# Reading an antibody interface on an ArsR family regulator

One arginine stands out on a helix of the target, an ArsR family transcriptional regulator from Thermoprotei: both chains of the starting antibody Fv reach it. Every structure and binding effect described here is computed, and none is measured.

Target sequence: MSVLLTSRGRYKILKVIYDYGEVNISRIARETGLNYSYVRKYLNELKSAGIVNERIFGRAKMYSINYTSSKALLVRDLLKVLDEVES

Starting Fv: VH: EVQLQQSGAELVKPGASVKLSCTASGFTSTIPLIHWVKQRPEKGLEWIGRINLATDNTKYDPKFQDKATITADTSSNTAYLQLSSLTSEDTAVYYCAGVEPETLVYWGQGTTLTVSS VL: DIQMTQSPASLSASVGETVTITCRASGNIGKYLAWYQQKQGKSPQLLVYNANNLADGVPSRFSGSGSGTQYSLKINSLQPEDFGSYYCQHDSRLSVTFGGGTKLEIK

The predicted pose of the binder on its target:
């Protein structure tokens, strides 16, 4: 859990993936306004933790939440709660 | 084969509400987003909003915030568009569209809604 | 929010001619722009995505171009089946904006 919520930047990346369902890294960087290298590093951490899936679509790497992971289900529930509080 | 099948044409009176449906089939993975689009003959395509079928998260164009309610039934892969307080301005064809992965690739056949006294 | 200005609103051309339809965005949209064709009585169909990628099955006489705020759809050697309406579309932050449309009529 701590790797997931240690900064606003990490929250923003997870939120974009959650909202889009499936999204490429360039759009994540654009939508969050974060540095591309930072985004790539965190996506690798999320993939290694089993929280996101990566697949290739054409020449783009696409990212989505891995709903078969218990960690990812907790992320989903947390993001859902945070949306309700911040609305 | 991927398909979006929409409910049939509706003829309703002003002031009523209507609920249109869009059912997805033939997908090999989840379709994360279903969008709703309105088309009046003279106005072109207008985006209403979208829903994430996996999470029920929605977003609307501000023009439709008080007119439209988008919901989903994930177990049946169906999205719904409810339109309230109908007026003649709501007479249009309504399309649903699905993404792959980020572009509106799949379009339903459209549902004609006529609001008439 | 981003506004899309599409021009011309209508266009008449002969079979065999080359036509260009344009979309101007009110801000930089980073090539997140698609083009759709809609024939009368039919659903829209994707032609081009990400500004310049042809969708599967779309004839090579169609091409998209542009960057920043200016985007174009070019149709070389018009065929009778190309008449209809054309729309550009941008999406950002899960919101979608369509251009006003271009009605292409074949002389």
């Amino acid at each position: 859990m701590s790797v997931l919520l240690t900064s606003r930047g990490r929250y923003k990346i997870l939120k974009v993936i959650y909202d889009y369902g499936e999204v490429n890294i360039s759009r994540i960087a654009r939508e969050t306004g974060l540095n591309y290298s930072y985004v790539r590093k965190y996506l690798n951490e999320l993939k290694s933790a089993g929280i996101v899936n990566e697949r290739i679509f054409g020449r783009a790497k696409m990212y989505s939440i891995n709903y078969t992971s218990s960690k990812a289900l907790l992320v989903r529930d947390l993001l859902k709660v945070l949306d309700e509080v911040e609305s | 084969e991927v398909q979006l099948q929409q409910s049939g044409a509706e003829l309703v009176k002003p002031g009523a509400s209507v609920k249109l449906s869009c059912t997805a089939s033939g997908f090999t993975s989840t379709i994360p987003l279903i969008h709703w689009v309105k088309q009046r003959p003279e106005k072109g395509l207008e985006w209403i909003g979208r829903i994430n079928l996996a999470t029920d998260n929605t977003k609307y164009d501000p023009k439709f915030q008080d007119k439209a309610t988008i919901t989903a039934d994930t177990s049946s892969n169906t999205a719904y568009l409810q339109l309230s307080s109908l007026t003649s301005e709501d007479t249009a064809v309504y399309y649903c569209a699905g993404v792959e992965p980020e572009t509106l690739v799949y379009w339903g056949q459209g549902t004609t809604l006529t609001v008439s006294s | 929010d981003i506004q899309m200005t599409q021009s011309p609103a209508s266009l008449s051309a002969s079979v065999g001619e080359t036509v260009t339809i344009t979309c101007r965005a009110s801000g930089n949209i980073g090539k997140y722009l698609a083009w759709y064709q809609q024939k009368q009585g039919k659903s829209p169909q994707l032609l081009v995505y990400n500004a310049n990628n042809l969708a599967d099955g779309v004839p090579s006489r169609f091409s998209g171009s542009g960057s920043g705020t200016q985007y174009s759809l070019k149709i070389n050697s018009l065929q009778p089946e190309d008449f209809g309406s054309y729309y550009c579309q941008h999406d950002s932050r899960l919101s979608v904006t369509f251009g006003g449309g271009t009605k292409l009529e074949i002389k």

HC and LC mark the antibody's heavy and light chains, each numbered sequentially, and residues without a prefix belong to the target. Each design is built on the running best, initially the starting Fv, and compared with it.

## LC Y32K

In CDR-L1, LC Tyr32 lies against Arg27 and Arg30 and hydrogen-bonds to the Arg27 backbone. What does lysine do here?

Result: Predicted affinity is far lower, and no reliable pose emerges. Lysine probably suffers both from lacking the ring and from bringing positive charge to the arginines.

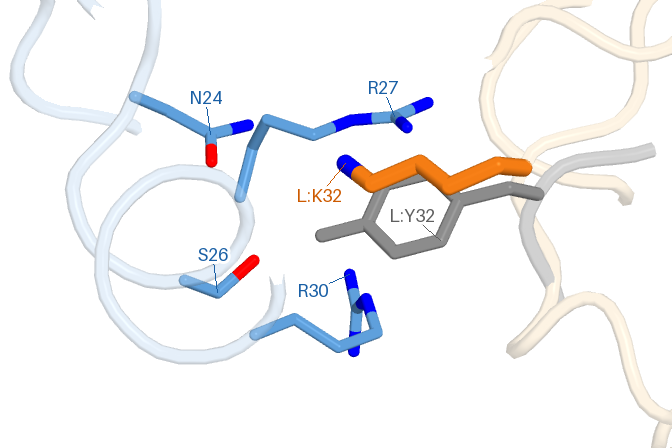
LC Y32K beside target Asn24, Ser26, Arg27 and Arg30, with the old side chain gray, the new one orange and the target blue. Each close-up shows one of several predicted models, with close polar atoms joined by dashes; the text goes by what most predictions agree on, which may be fewer bonds.

## LC S92H

LC Ser92, in CDR-L3, hydrogen-bonds to Glu31. How does histidine compare?

Result: Computed binding goes down. Histidine only grazes Tyr20 and Glu31, and LC Asp91 loses its backbone hydrogen bond to Arg27. The larger side chain may shift the loop.

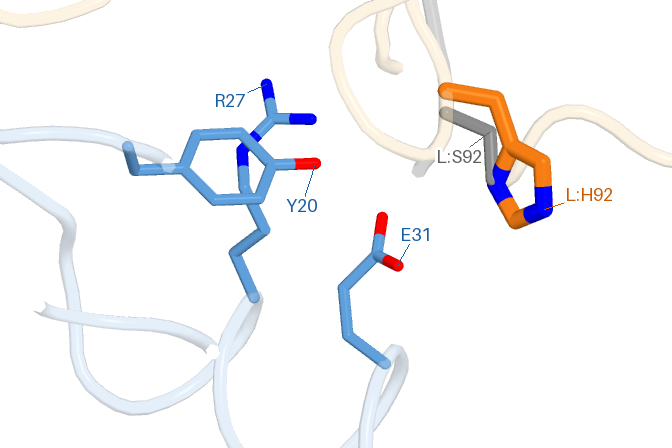
LC S92H near target Tyr20, Arg27 and Glu31.

## HC E102S / LC S92A/R93G

HC Glu102, in CDR-H3, hydrogen-bonds to Asn24, forms a salt bridge with Arg27 and touches Val23 and Met62. LC Ser92 bonds to Glu31, and the LC Arg93 backbone to Tyr20 and Glu31. What follows when all three shrink?

Result: The combination is predicted to be severely damaging, leaving no dependable pose. Lost polar contacts are a plausible cause, though no single substitution can be blamed.

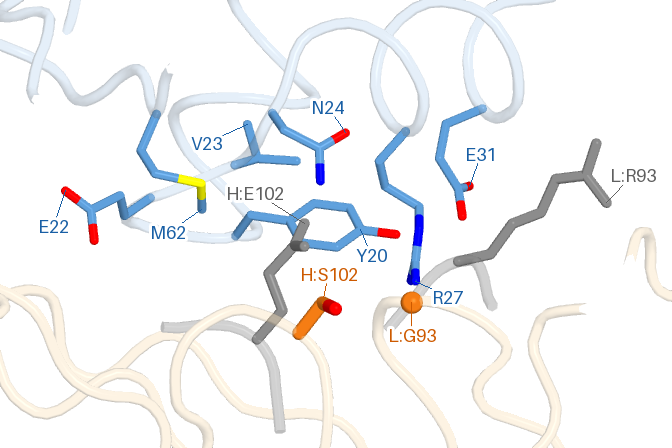
HC E102S and LC R93G with target Tyr20, Asn24, Arg27 and Glu31.

## HC P32S/T55N / LC G30Y

HC Pro32 (CDR-H1) rests on Gly21, HC Thr55 (CDR-H2) rests on Tyr18, and LC Gly30 brushes Arg30. How do serine, asparagine and tyrosine fare?

Result: Predicted affinity is lower. HC Asn55 bonds to the Tyr18 backbone and LC Tyr30 meets Arg30, but HC Ser32 makes only faint contact and LC Asn28 loses its backbone bond to Arg30. The losses may outweigh the gains.

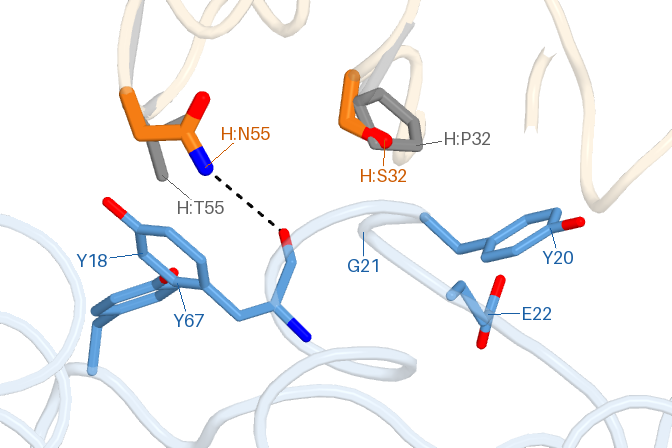
HC T55N and HC P32S near target Tyr18, Gly21 and Tyr67.

## HC E100W

HC Glu100, in CDR-H3, just reaches Phe57 on a target strand. What is the effect of tryptophan?

Result: It is predicted to diminish binding sharply. The ring settles on Phe57, but HC Pro101 leaves Glu22, and HC Glu102 loses Val23 and the Asn24 backbone. Its bulk probably displaces the loop.

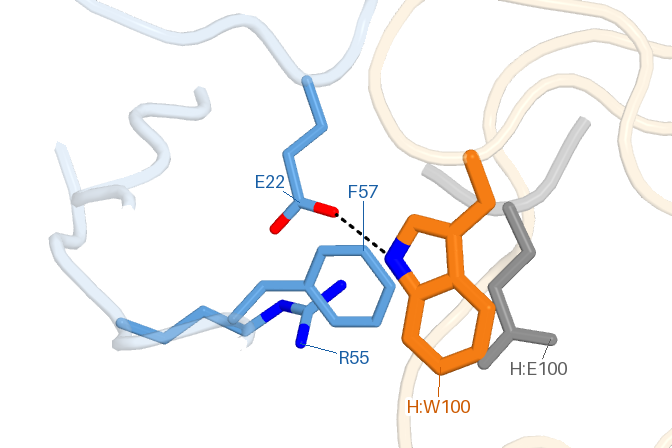
HC E100W near target Glu22, Arg55 and Phe57.

## HC P32M

HC Pro32 sits against Gly21 in a target loop. What happens with flexible methionine?

Result: Computed binding goes down steeply. Methionine finds no stable partner. HC Asn57 gains a hydrogen bond to Asp83, but contacts with Tyr20, Glu22 and Arg27 are lost elsewhere, suggesting that the whole Fv shifts.

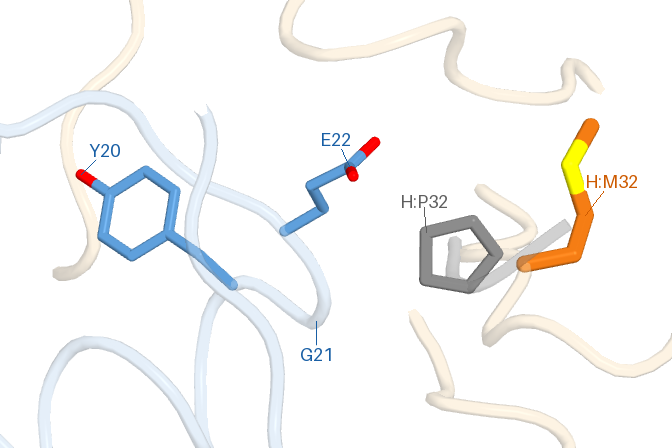
HC P32M near target Tyr20, Gly21 and Glu22.

## HC P32S / LC I29W/G30E

HC Pro32 touches Gly21, while LC Ile29 and LC Gly30 skim Arg30. How does this trio of substitutions perform?

Result: It is predicted to be strongly deleterious. With no trustworthy pose, contacts cannot explain why, although tryptophan might distort CDR-L1.

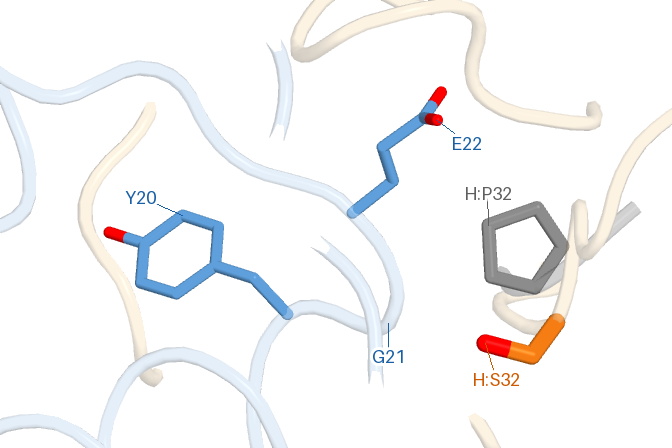
HC P32S near target Tyr20, Gly21 and Glu22.

## HC T55S/P101A

HC Thr55 leans on Tyr18, and HC Pro101 on Glu22, Phe57 and Met62. What do smaller residues do?

Result: Predicted affinity is higher, and this pair becomes the running best. HC Ser55 moves to Tyr67 and Arg76, while HC Ala101 keeps Phe57. HC Ala54 picks up Tyr67 and HC Asn57 picks up Tyr18, though HC Glu102 loses its Arg27 salt bridge. CDR-H2 may seat better, but neither substitution is tested alone.

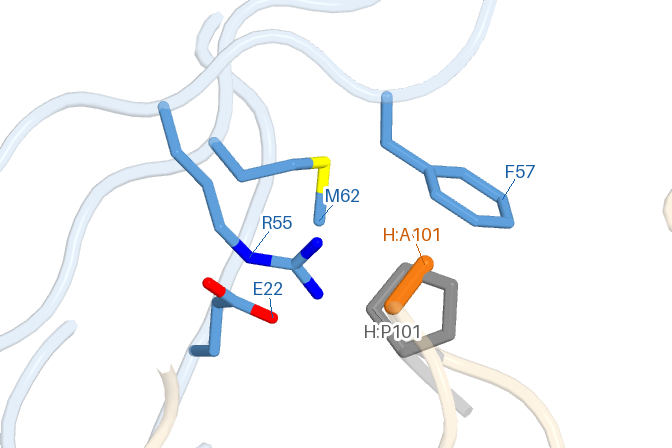
HC P101A with target Glu22, Arg55, Phe57 and Met62.

## HC S29D / LC I29S

HC Ser29, in CDR-H1, has no lasting target contact, and LC Ile29 lightly touches Arg30. What comes of aspartate and serine?

Result: Computed binding goes down. HC Asp29 hardly reaches Arg55, LC Ser29 stays marginal, and the LC Asn28 backbone releases Arg30. The isoleucine may help shape CDR-L1.

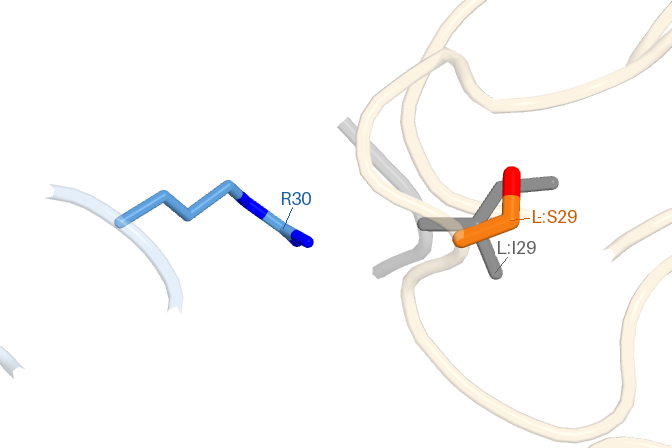
LC I29S near target Arg30.

## HC E102W / LC N28Q/S92F

HC Glu102 bonds to Asn24 and touches Val23 and Met62. The LC Asn28 backbone bonds to Arg30, and LC Ser92 now grazes Tyr20 and Glu31. How are larger residues received?

Result: Together they are predicted to be highly damaging. HC Trp102 lies against Tyr20, Asn24 and Met62 without the hydrogen bonds, LC Gln28 disengages, and LC Phe92 scarcely meets Glu31. Added packing apparently cannot replace the polar contacts.

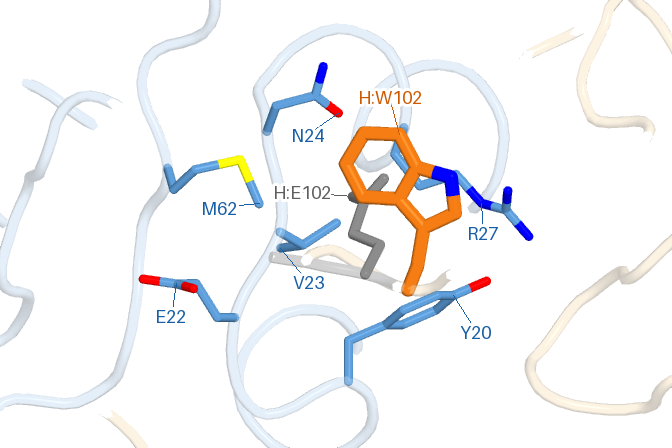
HC E102W with target Tyr20, Val23, Asn24 and Met62.

## HC S55T/A101P / LC D91H

HC Ser55 touches Tyr67 and Arg76, HC Ala101 touches Phe57, and LC Asp91 forms a salt bridge with Arg27. What if the HC positions revert and the aspartate becomes histidine?

Result: Predicted affinity is much lower, with no credible pose. This is the starting Fv plus LC D91H, so losing the acid opposite Arg27 probably adds to the cost of reverting.

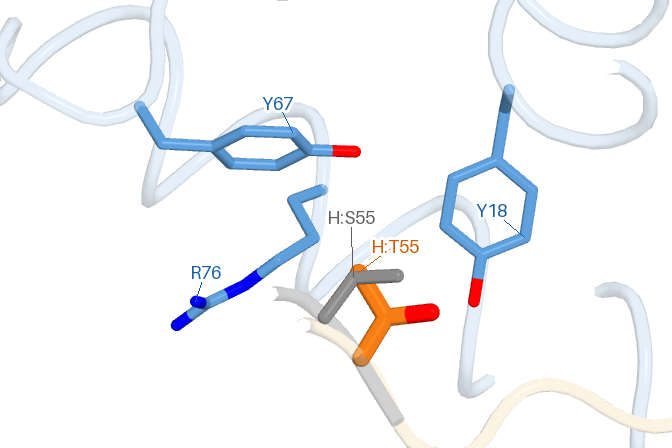
HC S55T near target Tyr18, Tyr67 and Arg76.

## HC N57D

HC Asn57, in CDR-H2, lies on Tyr18. What does a negative charge change?

Result: It is predicted to boost binding and joins the running best. Aspartate keeps Tyr18 but sits near the like-charged Asp19 and Asp83, so its own contacts do not explain the gain. The benefit may be indirect: the HC Ser55 and HC Ala101 backbones bond to Lys80 and Glu22 respectively, and HC Glu102 regains its Arg27 salt bridge.

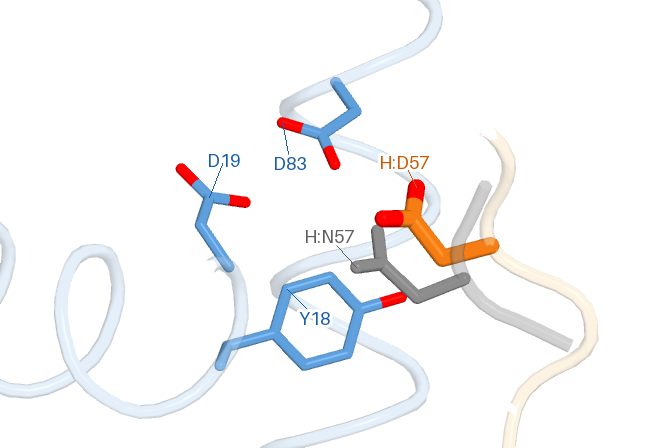
HC N57D with target Tyr18, Asp19 and Asp83.

## HC A54F

HC Ala54 touches Tyr67, and its backbone bonds to Arg76. Does phenylalanine make a difference?

Result: The substitution is predicted to be neutral, and the running best is unchanged. Both contacts persist, suggesting room for a ring but little reward.

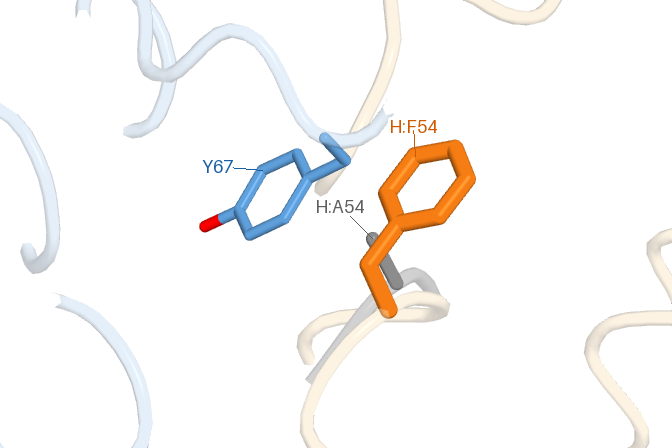
HC A54F beside target Tyr67.

## HC D57N / LC Y32R

HC Asp57 rests on Tyr18, and LC Tyr32 on Arg27 and Arg30. How do asparagine and arginine compare?

Result: Computed binding goes down markedly. HC Asn57 keeps Tyr18 but undoes a predicted gain. LC Arg32 still touches Arg30, yet puts positive charge beside both arginines, so repulsion is a likely contributor, as with lysine.

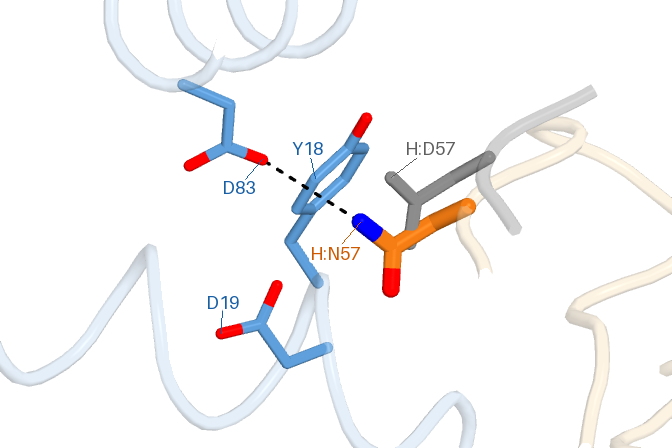
HC D57N with target Tyr18, Asp19 and Asp83.

## HC E100G / LC S92R

HC Glu100 now forms a salt bridge with Arg55 and lies on Phe57, while LC Ser92 brushes Tyr20 and Arg27. What do glycine and arginine bring?

Result: Predicted affinity is far lower, and the pose becomes uncertain. Removing the salt bridge, placing positive charge near Arg27, or both could be responsible.

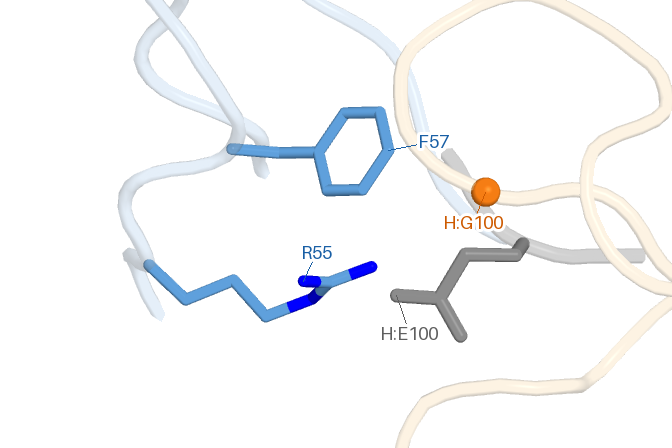
HC E100G near target Arg55 and Phe57.

## HC P32H/A54F / LC G30Y

HC Pro32 now lacks a steady partner, HC Ala54 contacts Tyr67 and Arg76, and LC Gly30 skims Arg30. What happens with an aromatic ring at each?

Result: The set is predicted to be beneficial and becomes the running best. HC His32 bonds to the Gly21 backbone and nestles against Ser64, Ile65 and Tyr67. HC Phe54 keeps the existing contacts, and LC Tyr30 lies on Arg30. Histidine, offering both a ring and a hydrogen bond, is a plausible contributor, but it is never tested alone.

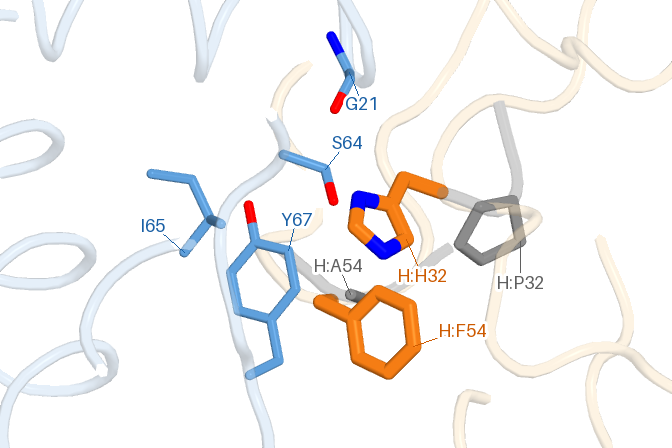
HC P32H and HC A54F with target Gly21, Ser64, Ile65 and Tyr67.

## What the target wants

The best design overall carries HC P32H/A54F/T55S/N57D/P101A and LC G30Y. Its modelled interface is confident, and its predicted affinity is far higher than that of the starting Fv.

Final Fv: VH: EVQLQQSGAELVKPGASVKLSCTASGFTSTIHLIHWVKQRPEKGLEWIGRINLFSDDTKYDPKFQDKATITADTSSNTAYLQLSSLTSEDTAVYYCAGVEAETLVYWGQGTTLTVSS VL: DIQMTQSPASLSASVGETVTITCRASGNIYKYLAWYQQKQGKSPQLLVYNANNLADGVPSRFSGSGSGTQYSLKINSLQPEDFGSYYCQHDSRLSVTFGGGTKLEIK

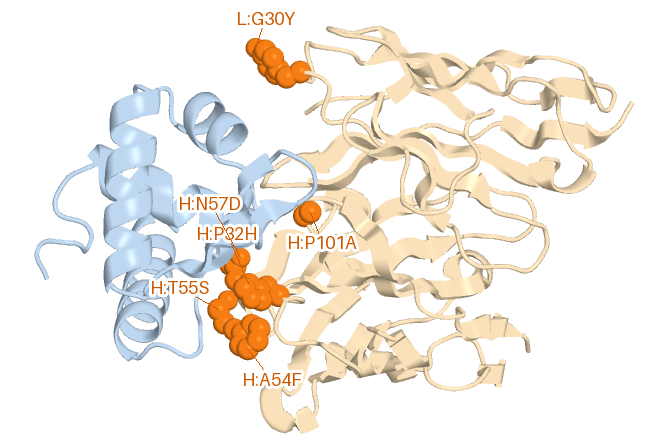
The final complex, with the target pale blue, the Fv pale orange and side chains that differ from the start as orange spheres.

The predictions favor acids and aromatic rings opposite the target's arginines: LC Asp91 at Arg27, HC Glu100 at Arg55, and LC Tyr32 against Arg27 and Arg30. They also favor keeping HC Glu102, which hydrogen-bonds to Asn24, and LC Arg93, which pairs with Asp19 and Glu31, although these two are only changed in combinations.

Elsewhere they prefer aspartate at HC 57 beside Tyr18, the small pair HC Ser55 and HC Ala101, and a small serine at LC 92. HC His32 near Gly21 and LC Tyr30 on Arg30 are supported as part of a set, while HC 54 accepts either alanine or phenylalanine.

They argue against positive charge at LC 32, tryptophan at HC 100, methionine at HC 32 and, less certainly, replacing LC Ile29. In these models, a new contact can be a poor trade when neighboring hydrogen bonds are lost.